Target, a DUF6894 family protein from Alphaproteobacteria: MALYFFDTNDGDIFMEDDVGTEYSDLALVKVDAATTLAEIARDAVSKSVRRELSVAVRDELGPVLLTRMMFETIVLRNA

Starting nanobody, with residues numbered sequentially along the chain: QVQLQESGGGLVQAGGSLRLSCTVSGRISGYSAAGWFRQAAGKGREFVAAMSWSSDSTYHTDSVKGRFTISKDSAKNTMYLQMNSLKPEDTAVYYCAHSRLGLYFLINGRGVNWGQGTQVTVSS

Predicted starting complex, target first:
Amino acid sequence: MALYFFDTNDGDIFMEDDVGTEYSDLALVKVDAATTLAEIARDAVSKSVRRELSVAVRDELGPVLLTRMMFETIVLRNA
Amino acid sequence: QVQLQESGGGLVQAGGSLRLSCTVSGRISGYSAAGWFRQAAGKGREFVAAMSWSSDSTYHTDSVKGRFTISKDSAKNTMYLQMNSLKPEDTAVYYCAHSRLGLYFLINGRGVNWGQGTQVTVSS
């Protein structure tokens, strides 16, 4: 079991994870990071036309993975 | 640093009702979630109900579905658990829970900030 921290950025606010979550398998960390990113996106896309979103995972040794998404709505009729 | 304050526990006869309250303080995002877990004597902590701060989506464990209702008052940053038709097996310490990582983490008890708990006792 290793402790991982999921820091989030919703394009407006960065929030550091000060709790952490224990995992025995890095594949599960990757799934949970992606799932978190999707939840951030669901909240964010109704509020903006362009956002850069990320979940950065770290452990006691440092950065482990980064999952990110860029959302943009471009209005083509009247640009 | 989310801080949680529960209230509303107590002793009630079977078939009765209680309403638990949990006030959440600190920085809260819309994608975060809050909910309730419970722990009966000699048992592990189990999920009861949860909801997102930004949506009307709610989730209840099967054993309380139809009897318990989770709700929120966003102006007061307060979440409620209305418990109706209480049974002796509902006796437990009820913990308010919050996850900055959203409903998925909360429901699975991961990355959760916990309250101190409030005792609910249902007598037959």

The target site combines a helical face running from Asp32 to Lys47, strand residues Phe6, Thr8, Thr21 and Tyr23, and loops bearing Met15 and the acidic run Glu16, Asp17 and Asp18. The nanobody engages it mainly through CDR3, with help from CDR1 and CDR2. All structures and binding effects here come from computation, not measurement.

The mutant R100P shifts predicted binding in neither direction. In CDR3, Arg100 packs against target Met15 and hydrogen-bonds to the Glu16 backbone, whereas proline finds no lasting partner. Binder Gln1 gains a contact with target Asp18, and binder Leu101 loses one with Thr36. The starting design stays.

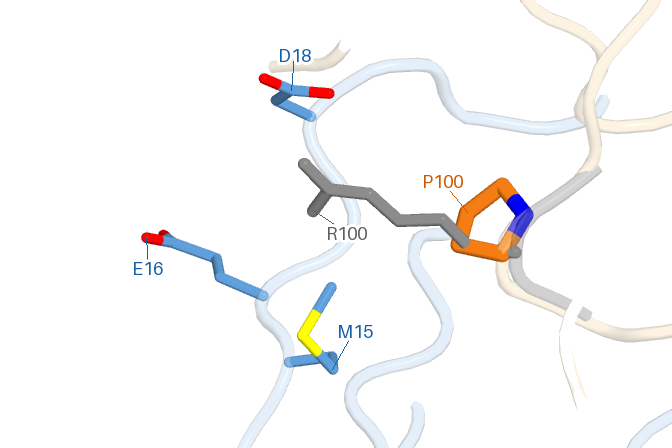
R100P near target Met15, Glu16 and Asp18, with the old side chain gray, the new one orange and target residues blue. In every panel, a dashed line is a polar contact in that particular model; the text goes by what most predictions agree on, which may be fewer bonds.

With F105D/R110E in place, predicted binding falls. In CDR3, Phe105 rests on target Phe6 and Asp32, while Arg110 lies against Thr21 and forms a salt bridge with Asp32. The mutant has no reliable pose. Two new carboxylates near Asp32 would plausibly be repelled, but neither swap can be blamed separately.

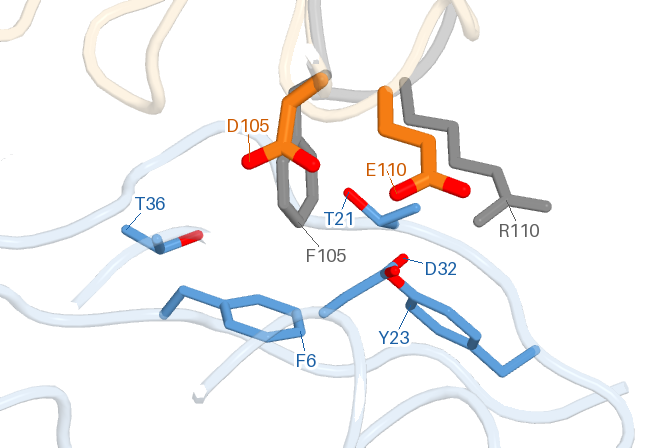
F105D/R110E laid onto the earlier pose, near target Phe6, Thr21 and Asp32.

For binding to the target, Y31R is predicted to be detrimental. Tyr31 in CDR1 hydrogen-bonds to target Thr8 and packs against Asp10, Ile40 and Asp43. Arginine might seem suited to these acidic neighbors, but the mutant cannot be placed with confidence. Its long, charged side chain may fit poorly beside Ile40.

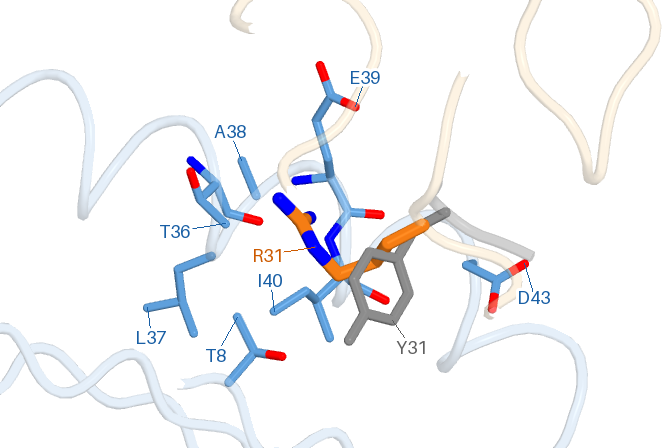
Y31R laid onto the earlier pose, near target Thr8, Ile40 and Asp43.

S54N leaves the modelled complex about as stable as before. Asparagine keeps the hydrogen bond that this CDR2 serine makes to target Asp43 and adds some packing there, while binder Leu101 loses contact with Thr36. Either small polar residue seems to serve, and Ser54 is retained.

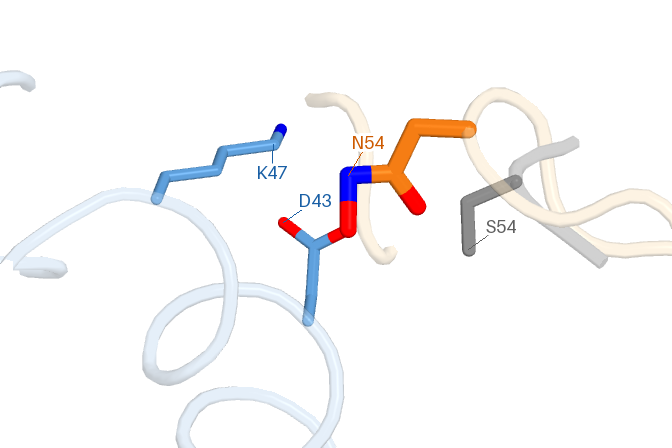
S54N near target Asp43 and Lys47.

G102R sends predicted binding downward. This CDR3 glycine only grazes target Glu39, and the arginine mutant has no dependable pose. The loop may need the small size or backbone freedom of glycine more than a charge partner for Glu39.

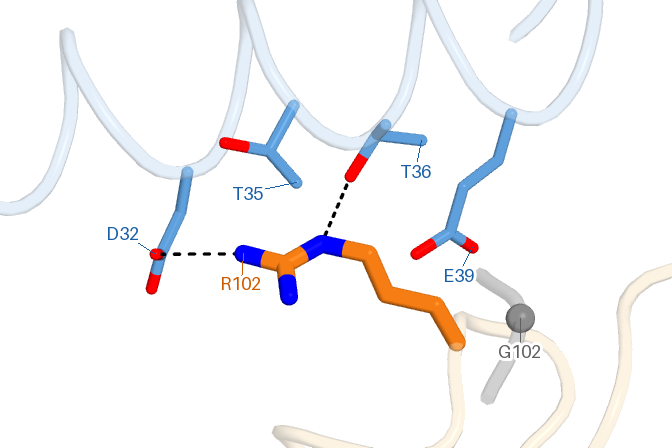
G102R near target Thr35, Thr36 and Glu39.

With F105G/G111Y in place, binding is expected to fall. The first swap removes the ring that lies on target Phe6 and Asp32. The second adds bulk where the CDR3 backbone hydrogen-bonds to target Thr21. Either could be responsible, and the mutant's pose is too uncertain to show which.

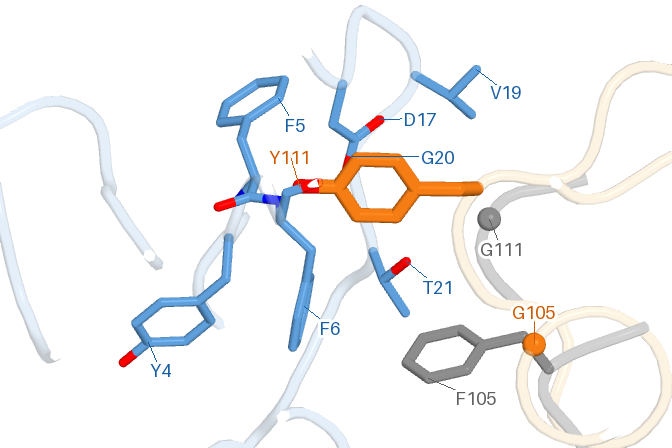
F105G/G111Y laid onto the earlier pose, near target Phe6, Gly20 and Thr21.

For computed binding, Y31H/Y104S is roughly neutral. Histidine shortens the side chain that reaches target Thr8 and Ile40, and serine removes the CDR3 ring lying on Thr35. No trustworthy pose emerges, so contacts cannot explain the tolerance, and the two swaps may mask each other. Neither is kept.

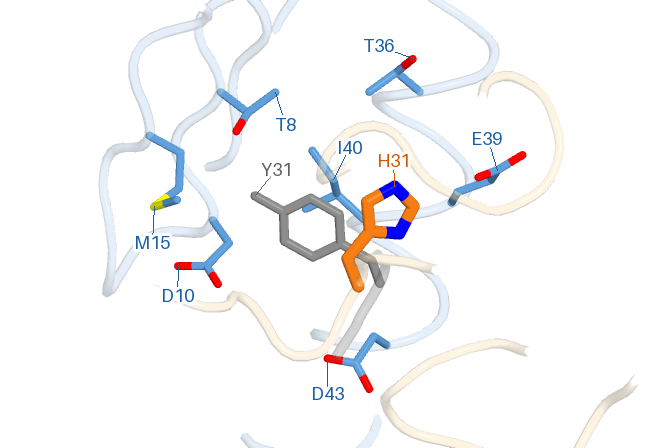
Y31H, from the Y31H/Y104S mutant, near target Thr8, Ile40 and Asp43.

S54R leaves the predicted stability of the complex essentially unchanged. The serine's hydrogen bond to target Asp43 disappears, and arginine brings its positive charge close to target Lys47. Since even this costs little, position 54 probably contributes little. The starting sequence remains the best design so far.

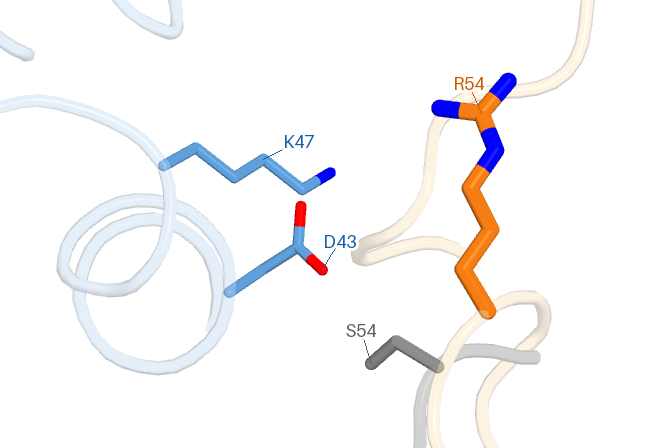
S54R near target Asp43 and Lys47.

Y31N/L103P moves predicted binding sharply upward. Asn31 keeps only the contact with target Ile40, giving up those of tyrosine with Thr8, Asp10 and Asp43. Pro103 merely brushes target Glu39, where the leucine backbone made a hydrogen bond. Binder Gln1 now packs on target Asp18 and hydrogen-bonds to its backbone, while binder Leu101 leaves Thr36.

Local contacts alone do not explain the gain. A smaller residue at 31 may let the nanobody seat better, and proline may stiffen CDR3, but this mutant cannot divide the credit. It becomes the best design so far.

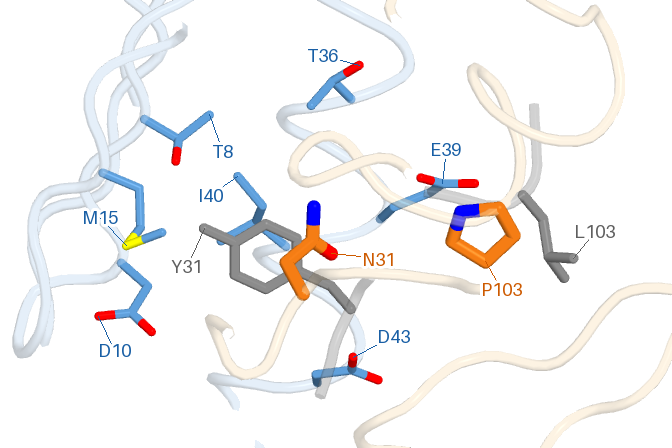
Y31N/L103P near target Thr8, Glu39, Ile40 and Asp43.

With R100P added to this new background, predicted binding rises. Here Arg100 packs on target Met15 and forms a salt bridge with Asp18, while proline packs on Val19 instead. A nonpolar contact and a more rigid loop may outweigh the ion pair. The swap is carried forward, and its earlier neutral result shows how much an effect can depend on the surrounding sequence.

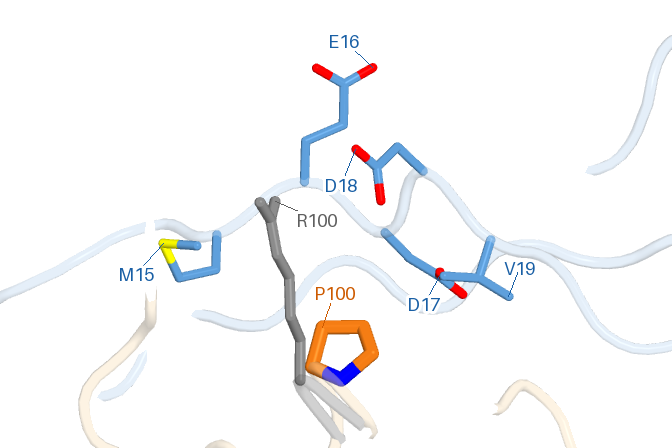
R100P near target Met15, Asp18 and Val19.

For binding to the target, F105T is predicted to be strongly detrimental. In the best design so far, Phe105 lies across target Phe6, Thr21 and Asp32. The threonine mutant has no reliable pose, probably because a small polar side chain cannot cover that surface. This single swap supports a role for the ring that the earlier double mutants could only suggest.

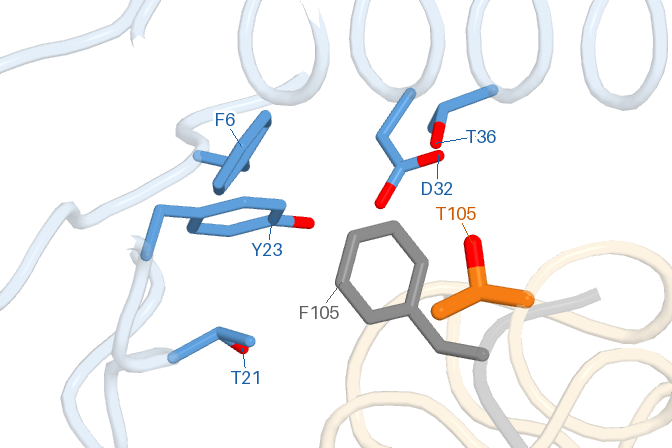
F105T near target Phe6, Thr21 and Asp32.

The reversion N31Y greatly destabilizes the modelled complex. Where asparagine packs only on target Ile40, tyrosine recovers its hydrogen bond to Thr8 and its spread over Asp10 and Asp43. Binder Ser57 also gains a hydrogen bond to target Arg42.

However, binder Gln1 and Tyr104 lose their hydrogen bonds to target Asp18 and Glu39, and binder Leu101 parts from Asp17. The ring appears to win local contacts by displacing the rest of the interface. Asn31 therefore matters in its own right in this background, and it stays.

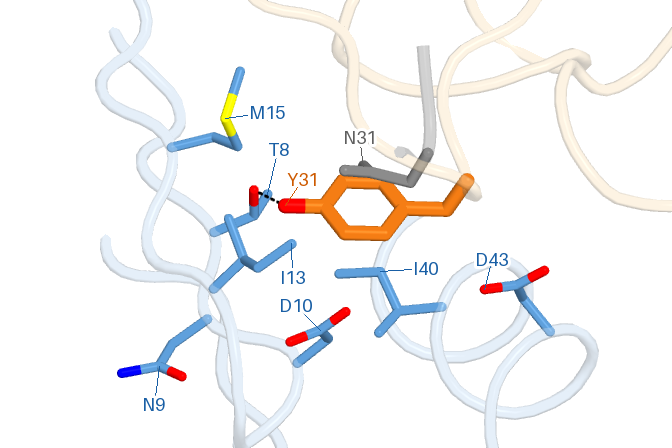
N31Y near target Thr8, Asp10, Ile40 and Asp43.

G111D turns predicted binding downward. Gly111 lightly touches target Val19, Gly20 and Thr21. Aspartate packs against them and hydrogen-bonds to the Gly20 backbone, but it also approaches the like charge of target Asp17, which binder Leu101 no longer contacts. Repulsion, crowding or both may outweigh the added contacts.

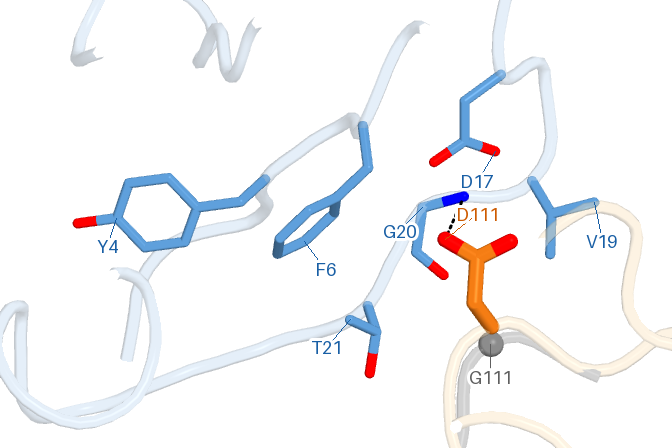
G111D near target Asp17, Val19, Gly20 and Thr21.

With G111Y/N113D in place, computed binding falls steeply. Both original CDR3 residues skim the target around Val19, and the mutant cannot be positioned reliably. A bulky ring at 111 and an extra negative charge near the acidic loop are both plausible causes.

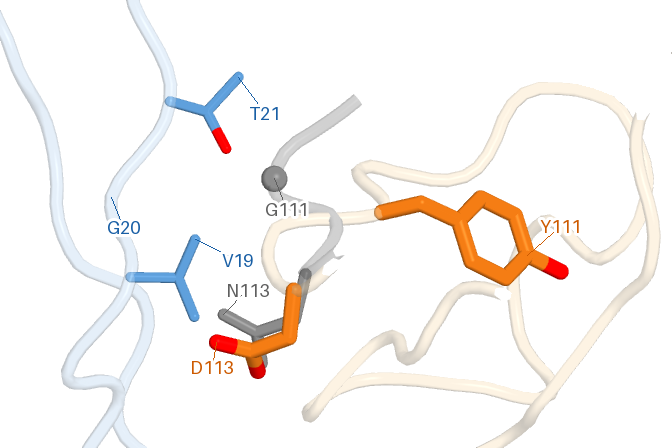
G111Y/N113D laid onto the earlier pose, near target Val19, Gly20 and Thr21.

For predicted binding, G111K is highly detrimental. Lysine replaces the glycine beside target Val19, Gly20 and Thr21, and no convincing pose results. Since both charges fare poorly here, as do both tyrosine-containing mutants, the simplest inference is that this position needs the compactness or flexibility of glycine.

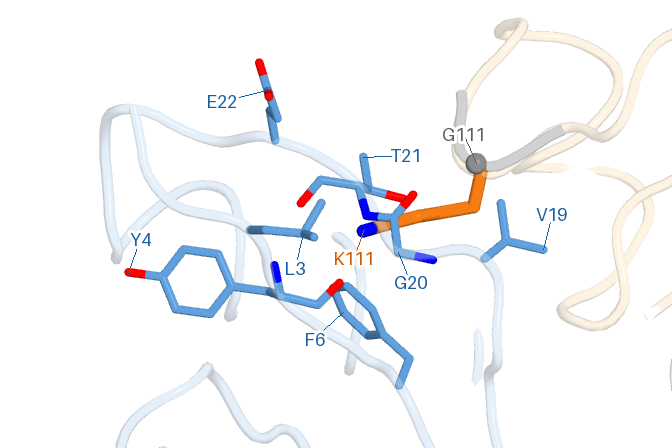
G111K near target Val19, Gly20 and Thr21.

L101T greatly stabilizes the predicted complex. Leu101 in CDR3 packs on target Phe6 and Asp17, whereas threonine makes only light contact with these and with Thr8, Thr36 and Glu39. Binder Ser55 now packs against and hydrogen-bonds to target Asp43, and binder Pro100 reaches Asp17, although binder Ser29 leaves Met15. A smaller, more polar residue may suit this partly acidic surface and let neighboring loops settle closer. The mutant becomes the best design so far.

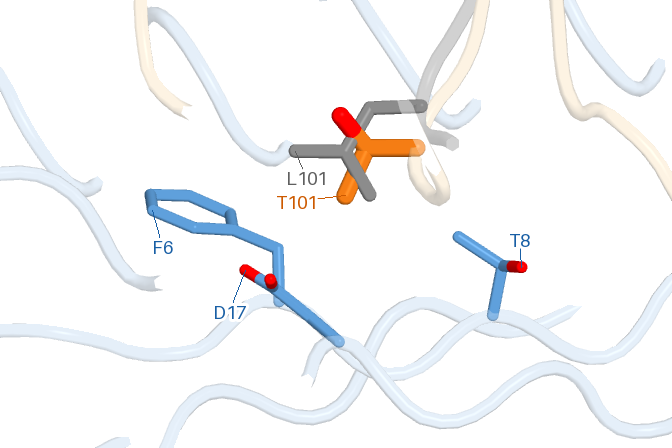
L101T near target Phe6, Thr8 and Asp17.

P103L/Y104R drives predicted binding sharply downward. Pro103 now packs on target Glu39, which leucine hardly reaches. Tyr104 packs on target Asp32 and Thr35, hydrogen-bonds to Asp32, and bonds through its backbone to Glu39. Arginine forms a salt bridge with Asp32 and a hydrogen bond to Thr35, yet the backbone bond is lost, as is the hydrogen bond from binder Ser55 to target Asp43. The new ion pair evidently does not compensate, though the two swaps cannot be judged separately.

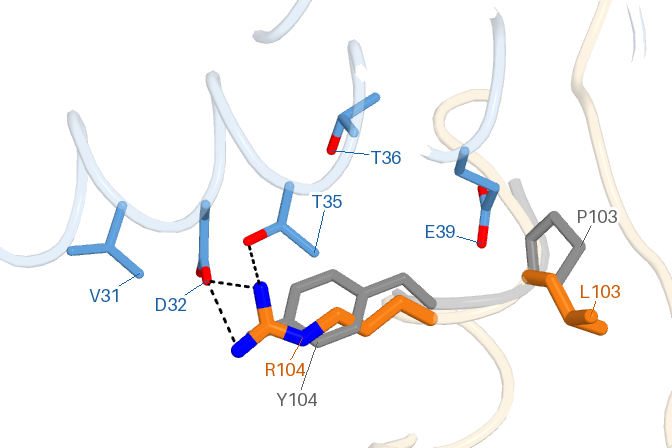
P103L/Y104R near target Asp32, Thr35 and Glu39.

The best design overall is Y31N/R100P/L101T/L103P, which has a confidently modelled interface and is predicted to bind far better than the start.

Final sequence: QVQLQESGGGLVQAGGSLRLSCTVSGRISGNSAAGWFRQAAGKGREFVAAMSWSSDSTYHTDSVKGRFTISKDSAKNTMYLQMNSLKPEDTAVYYCAHSPTGPYFLINGRGVNWGQGTQVTVSS

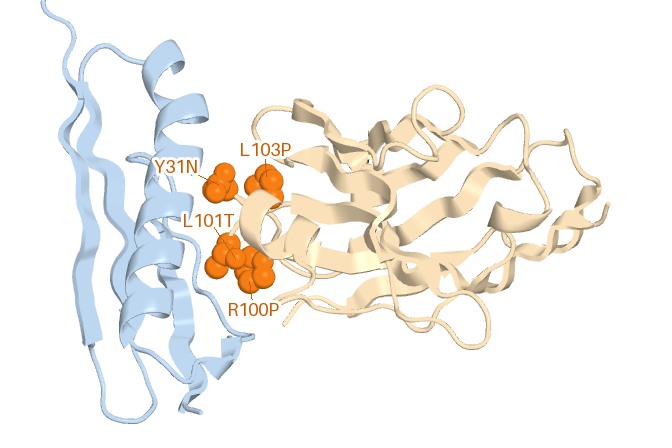
The final complex, with the target pale blue, the binder pale orange and the side chains changed from the start as orange spheres.

The predictions favor a binder that covers target Phe6, Thr21 and Asp32 with an aromatic ring at position 105. Beside it, Tyr104 lies along the helix at Asp32 and Thr35, and Arg110 pairs with Asp32 and hydrogen-bonds to Tyr23, although neither binder residue is tested alone. At the edges, binder Gln1 holds target Asp18 and binder Ser55 holds Asp43, while position 54 tolerates change.

Elsewhere the predictions favor compact residues: asparagine at 31 against target Ile40 and Glu39, threonine at 101, glycine at 102 and 111, and proline at 100 against Met15, Asp17 and Val19. Proline at 103 accompanies the gains but is never isolated. They disfavor tyrosine or arginine at 31, loss of the ring at 105, side chains at the two glycines, and new carboxylates near the target's own. Positive charge added to this acidic site brings no predicted gain, and fit across the whole interface appears to matter more than extra contacts at any one position.